# Redesigning a nanobody against a GYD domain protein, one replacement at a time

Target, a GYD domain-containing protein from Chloroflexota (possibly one domain of a longer chain): MAQYLWQSSLTSAAWKGIMSGDQSAISGELGSTAENFGGSVLHSWVAFGENDFIALVEMPSNENMAAFVLAMTVNGFYSQGKTTVLLSTDESGGALDQAAAYHNLG

Starting binder, a nanobody: QVQLVESGGGLVQAGGSLRLSCAASGFTLSSGVLHWYRQAPGKEREWVAAINLKTGNTHYADSVKGRFTISRDNAKNTVYLQMNSLKPEDTAVYYCNVRESLPGGDTLEYWGQGTQVTVSS

A model of the two together, with the target as the first chain:
């Protein structure tokens, strides 16, 4: 499994639905859509800043994560999505070792 | 009391096979995703495979694809991991995990205690 930070904005339609108590305008499907692609939403937040919504997502592959993002984009409740691939401690350590070796650091 | 219990681990020679079981009690394996993870000594926990409990769709890590297969027996409320062509690198404690997303963004998560698999060369 790989982890991803997904950051997006909620559309007018999503905000209107949330404010009126309409559950269909909120992505109650966020978790079930992730499960459809073999993953999970580990955490989510409403945020104040450039993005309105942030989720920590776990997926089997980049392809599965891309499918999840496309599915969520089509729903019409999210826009301006950004996906950041997160590295484990082992992956980041391995990358640092390779870069250090390239520069004869070490 | 909700529990996941793994079983079927043991010692096997390279090239051999084992079948792990993950049995649930206190709830039914009917929705969410069941995962298999493994952890070798001194290493981070590694994802192995998953099954969507509603659809039956399966996913595998590249390192086990073609060698490991998930199946289930709904009557026994149990998911299986068939491990063929075992390698010394497959030596680890194997854990099952169930995650289910709830309305409103919360997640239920359960872990088993793990079962040891040792593959000798």

Residues are numbered sequentially along each chain as shown, not by an antibody scheme. The structures and effects described here are all computed; they are plausible predictions that no experiment has tested, and whether any of these designs binds is unknown.

## The site

The nanobody was modelled against a patch of mixed character on the target. Acidic residues E35, E58 and D90 gave it negative charge, M1, F37, V41 and L42 offered greasy surface, and G38 and G39 left backbone exposed.

In the starting pose, the binder's CDR3 residue R99 formed a salt bridge with target E58, and its neighbour S101 packed against G31 while hydrogen-bonding to E35 through both backbone and side chain. In CDR2, N52 hydrogen-bonded to the backbone of E35, and H59 lay against G38 and P60. V33 in CDR1 packed on E35. From the framework, W47 covered M1 and P60, Y37 hydrogen-bonded to E58, and E44 sat close to D90, a pairing of like charges.

## Step 1: E100H

Replacing the binder's E100 with histidine in CDR3 was predicted to be tolerated, with no real change, so the starting design remained the running best. E100 had only grazed target E35, and H100 did the same. With so slight a contact, the side chain's identity probably mattered little here.

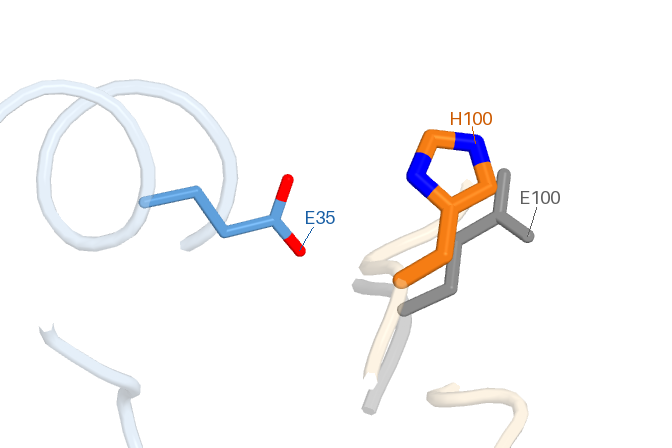
Close-up of E100H beside target residue E35, with the old side chain in gray, the new one in orange and the target in blue. In every panel, a dashed line is a polar contact in that particular model; the text goes by what most predictions agree on, which may be fewer bonds.

## Step 2: S101K

The replacement of S101 by lysine, also in CDR3, underperformed in silico, and the starting design was kept. S101 had packed on target G31 and hydrogen-bonded to E35; the model could not place K101 with confidence. Lysine's positive charge might have been expected to suit E35, so its greater length and bulk were the likelier problem.

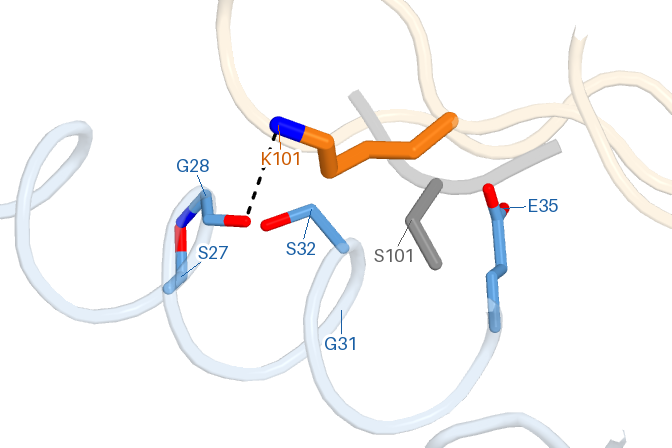
Close-up of S101K with target residues S27, G28, G31, S32 and E35.

## Step 3: R99N

At CDR3 position 99, asparagine in place of arginine was expected to reduce affinity, and the running best did not change. R99 had formed a salt bridge with target E58, whereas N99 had no reliable placement. Asparagine is shorter and uncharged, so the loss of a positive charge facing an acidic residue probably contributed.

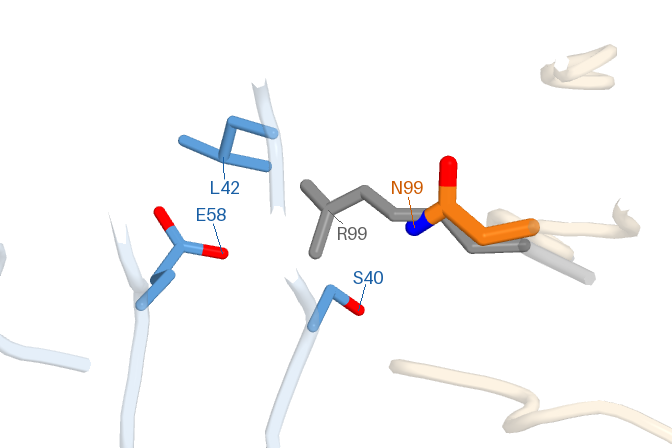
Close-up of R99N, laid onto the earlier design's pose, with target residues S40, L42 and E58.

## Step 4: R99L and S101G

Two CDR3 replacements made together, R99L and S101G, were inferior by the score to the starting design, which was retained. Before the change, R99 paired with target E58 while S101 held G31 and E35. Neither L99 nor G101 was positioned confidently. Leucine cannot form a salt bridge and glycine has no side chain to hydrogen-bond, so both may have cost something, but the pair cannot be separated.

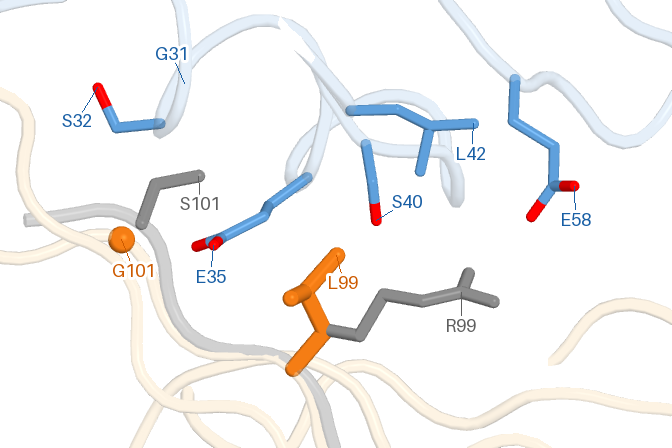
Close-up of R99L and S101G, laid onto the earlier design's pose, with target residues G31, S32, E35, S40, L42 and E58.

## Step 5: N52D

Aspartate in place of N52, in CDR2, was predicted to be damaging, leaving the starting design in front. N52 had hydrogen-bonded to the backbone of target E35; D52 had no dependable pose. The new side chain is similar in size but negatively charged, and repulsion from nearby E35 is a reasonable explanation.

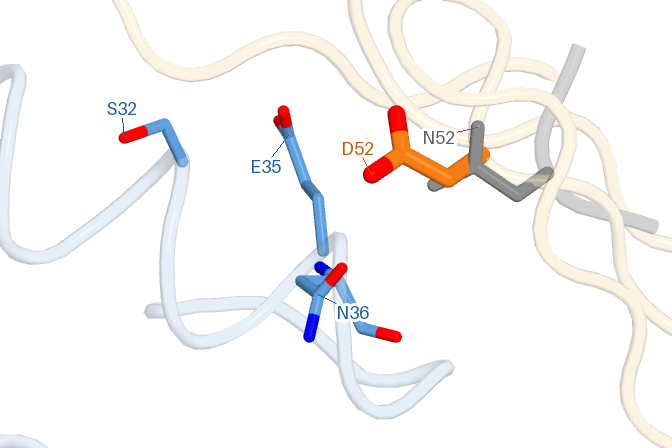
Close-up of N52D with target residues S32, E35 and N36.

## Step 6: G32S and T107S

G32S in CDR1 and T107S in CDR3, tried together, gave a predicted loss, and neither was carried forward. Both original residues had been marginal, G32 brushing target E35 and T107 brushing V41, and neither serine was placed with confidence. Such minor contacts do not explain the result, nor can it be assigned to one replacement.

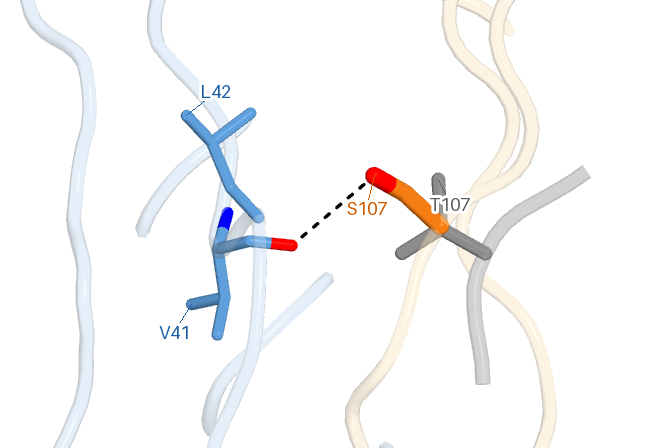
Close-up of T107S with target residues V41 and L42.

## Step 7: H59F

Phenylalanine in place of H59, in CDR2, outperformed the starting design in silico and became the running best. H59 had packed on target G38 and P60. F59 kept both contacts and added F37 and N64. The larger, less polar ring probably suited this partly greasy surface better.

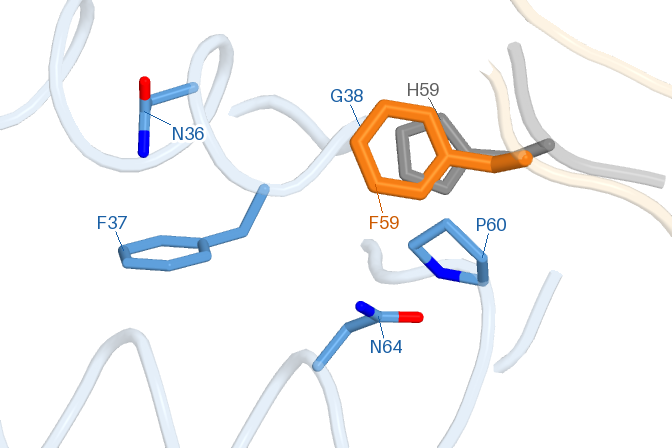
Close-up of H59F with target residues N36, F37, G38, P60 and N64.

## Step 8: H35W and G105L

Made on the F59 design, the pair H35W in CDR1 and G105L in CDR3 underperformed, and the running best stood. Contact actually grew: H35 had only skimmed target M1 and G38, while W35 packed on M1 and G39, and L105 packed on S27, which G105 had scarcely reached. The contacts therefore do not account for the predicted loss, and the two replacements cannot be told apart.

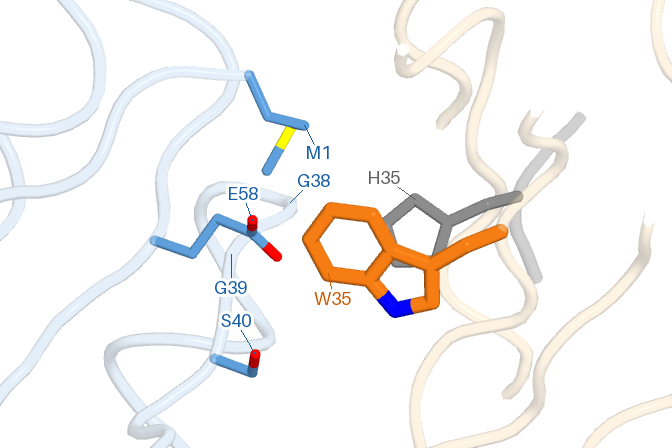
Close-up of H35W with target residues M1, G38, G39, S40 and E58.

## Step 9: N52S and T55S

Two CDR2 replacements, N52S and T55S, were together predicted to be advantageous, and both were carried forward with F59. S52 preserved the hydrogen bond N52 had made to the backbone of target E35 and also packed on N36. S55, like T55, stayed at the edge of N36. Elsewhere, the binder's V33 gained packing on G38, and N57 gained a hydrogen bond to the backbone of N36. Small, neutral, polar side chains appeared to fit here, although the separate contributions are unknown.

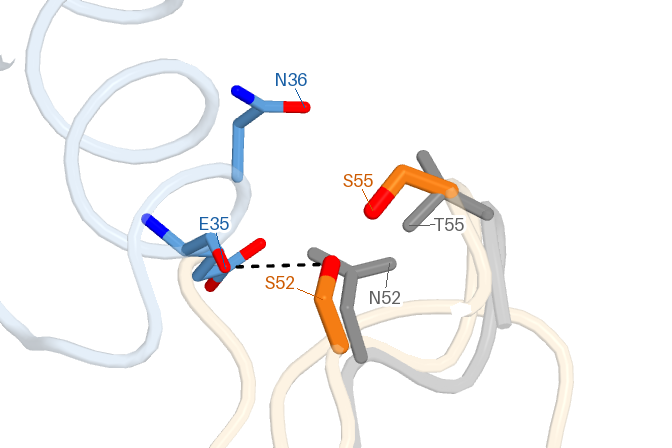
Close-up of N52S and T55S with target residues E35 and N36.

## Step 10: N57D and R99Y

N57D in CDR2 with R99Y in CDR3 was strongly damaging by prediction, far below the running best, which was retained. D57 lost N57's hydrogen bond to the backbone of target N36. Y99 gave up the salt bridge with E58, though it packed on S40 and hydrogen-bonded to the backbone of V41. Together the replacements removed a positive charge and added a negative one near an acidic surface, a likely handicap, but the share of each is unresolved.

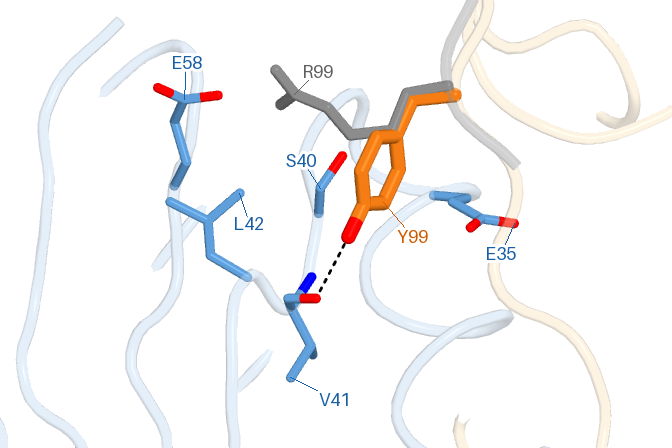
Close-up of R99Y with target residues E35, S40, V41, L42 and E58.

## Step 11: S101H

Histidine at CDR3 position 101 was expected to reduce affinity, so S101 stayed. H101 still packed on target G31 and kept the backbone hydrogen bond to E35. Its side chain, however, hydrogen-bonded to the backbone of S27 and no longer to E35. As with lysine, the larger side chain seems to have been a poor substitute for compact serine.

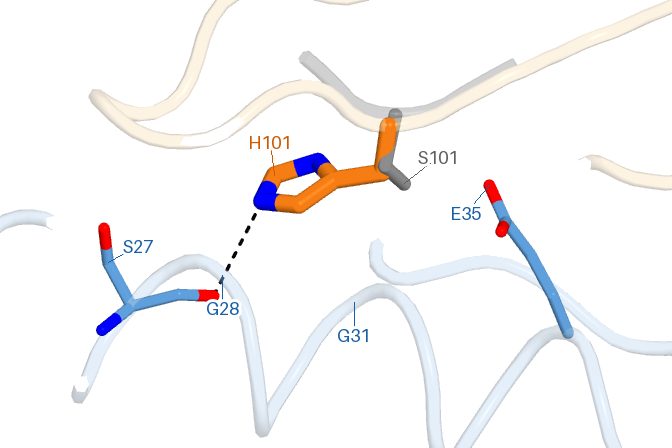
Close-up of S101H with target residues S27, G28, G31 and E35.

## Step 12: F59Q

Returning to CDR2, glutamine in place of F59 was inferior by the score, and the running best kept its phenylalanine. Q59 held on to target P60 and hydrogen-bonded to N64, but the packing on F37 and G38 disappeared. S52 gained hydrogen bonds to the backbones of N36 and G38, evidently without making up the difference. A polar, non-aromatic side chain probably could not replace the ring's broad packing.

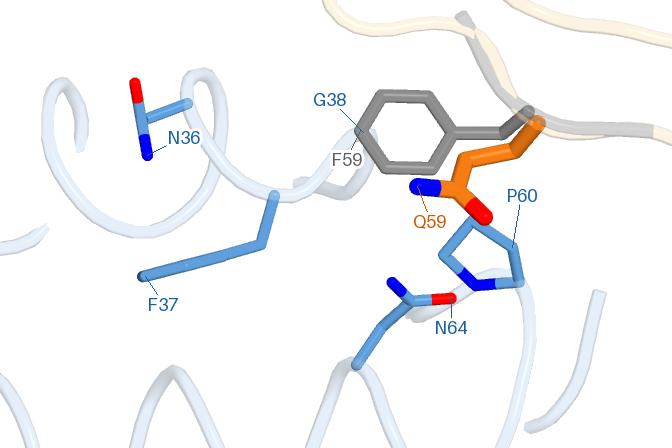
Close-up of F59Q with target residues N36, F37, G38, P60 and N64.

## Step 13: F59G

Glycine at the same position brought a large predicted loss, and F59 was again retained. G59 merely grazed target P60, leaving F37, G38 and N64 without their former packing. S55 now packed on N36 and hydrogen-bonded to its backbone. That gain did not offset the loss, which most likely reflects the missing side chain.

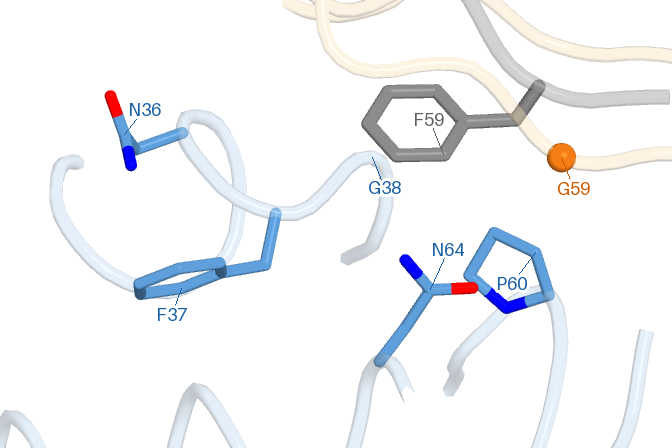
Close-up of F59G with target residues N36, F37, G38, P60 and N64.

## Step 14: A50T

Threonine in place of A50, in CDR2, was expected to enhance affinity and joined the running best. A50 had made no lasting contact with the target; T50 packed on G38, probably because it is slightly larger. In the same model R99 lost its salt bridge with E58, so that bond was not indispensable to a better score.

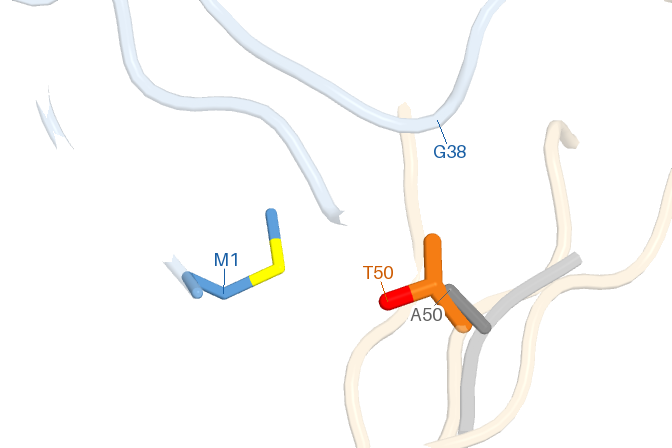
Close-up of A50T with target residues M1 and G38.

## Step 15: E100R

Arginine in place of E100, in CDR3, ranked level with the running best and was not adopted. R100 touched target E35 as lightly as E100 had. Even a reversal of charge made no predicted difference, consistent with a side chain on the margin of the interface.

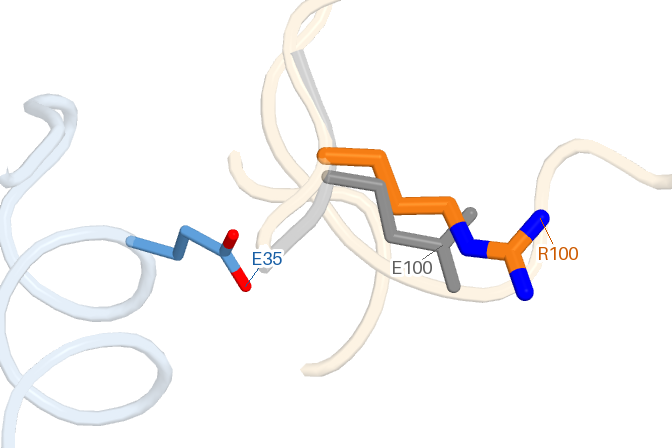
Close-up of E100R with target residue E35.

## Step 16: G32P

Proline in place of G32, in CDR1, was severely damaging in the prediction, and the glycine was kept. P32 lost the faint contact with target E35, while R99 recovered its salt bridge with E58. The restored bond did not rescue the design. Proline is much more rigid than glycine, so a disturbed loop is a possible cause, though the contacts do not show one.

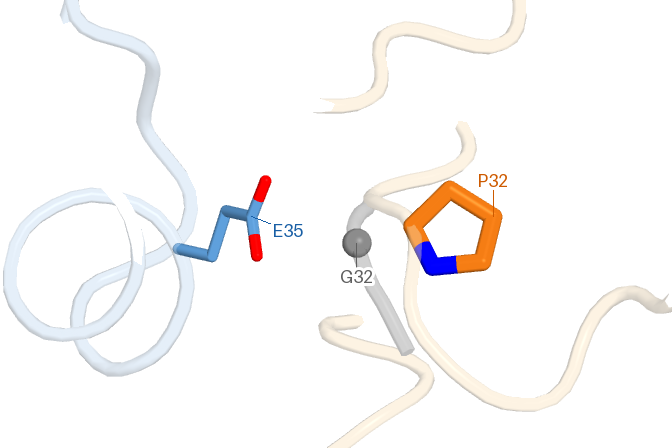
Close-up of G32P with target residue E35.

## Step 17: G105Q

Glutamine in place of G105, in CDR3, was predicted to be neutral, and the running best was left as it was. Q105 lost the glancing contact with target S27. Meanwhile, the backbone of G32 hydrogen-bonded to E35, and P103 packed on S24. These small shifts may simply have balanced out.

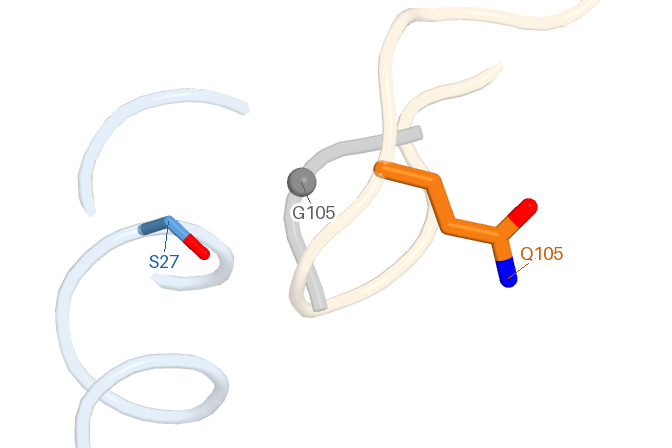
Close-up of G105Q with target residue S27.

## The final design

The overall best was the design from step 14, carrying A50T, N52S, T55S and H59F, all in CDR2. It was far superior to the start by the score, with moderate confidence in its predicted interface.

Final binder: QVQLVESGGGLVQAGGSLRLSCAASGFTLSSGVLHWYRQAPGKEREWVATISLKSGNTFYADSVKGRFTISRDNAKNTVYLQMNSLKPEDTAVYYCNVRESLPGGDTLEYWGQGTQVTVSS

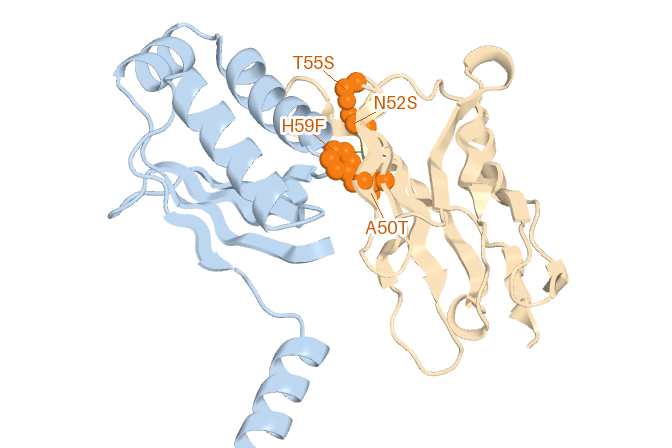
The whole final complex, with the target in pale blue, the binder in pale orange and the side chains that differ from the start as orange spheres.

## What this target wants from a binder

The predictions favor a CDR2 that fits closely over target residues E35 to G38 and reaches P60 and N64. Position 59 is the clearest lesson: a large aromatic side chain was preferred, histidine and glutamine were weaker, and glycine was much worse. Position 50 favored threonine over alanine. At position 52, a small neutral polar residue looks suitable and a negative charge does not, though serine's benefit was seen only alongside T55S. N57 is worth keeping for its hydrogen bond to the backbone of N36, but its replacement was tested only together with a change at R99.

In CDR3, S101 should stay small and able to hydrogen-bond, since lysine and histidine both ranked lower beside G31 and E35. R99 also merits keeping: asparagine lowered the ranking alone, as did leucine and tyrosine in combinations. Its positive charge suits the acidic surroundings, yet the final model has it packing on L42 instead of bridging to E58, so the salt bridge itself is not a firm requirement.

Position 100 appears permissive. G32 is best left alone, above all not changed to proline. G105 accepted glutamine, while leucine there was tested only with H35W, a pair that ranked lower despite added contact. Extra contact is therefore no guarantee of a better design; what the predictions reward is a side chain whose size, polarity and charge match its particular spot.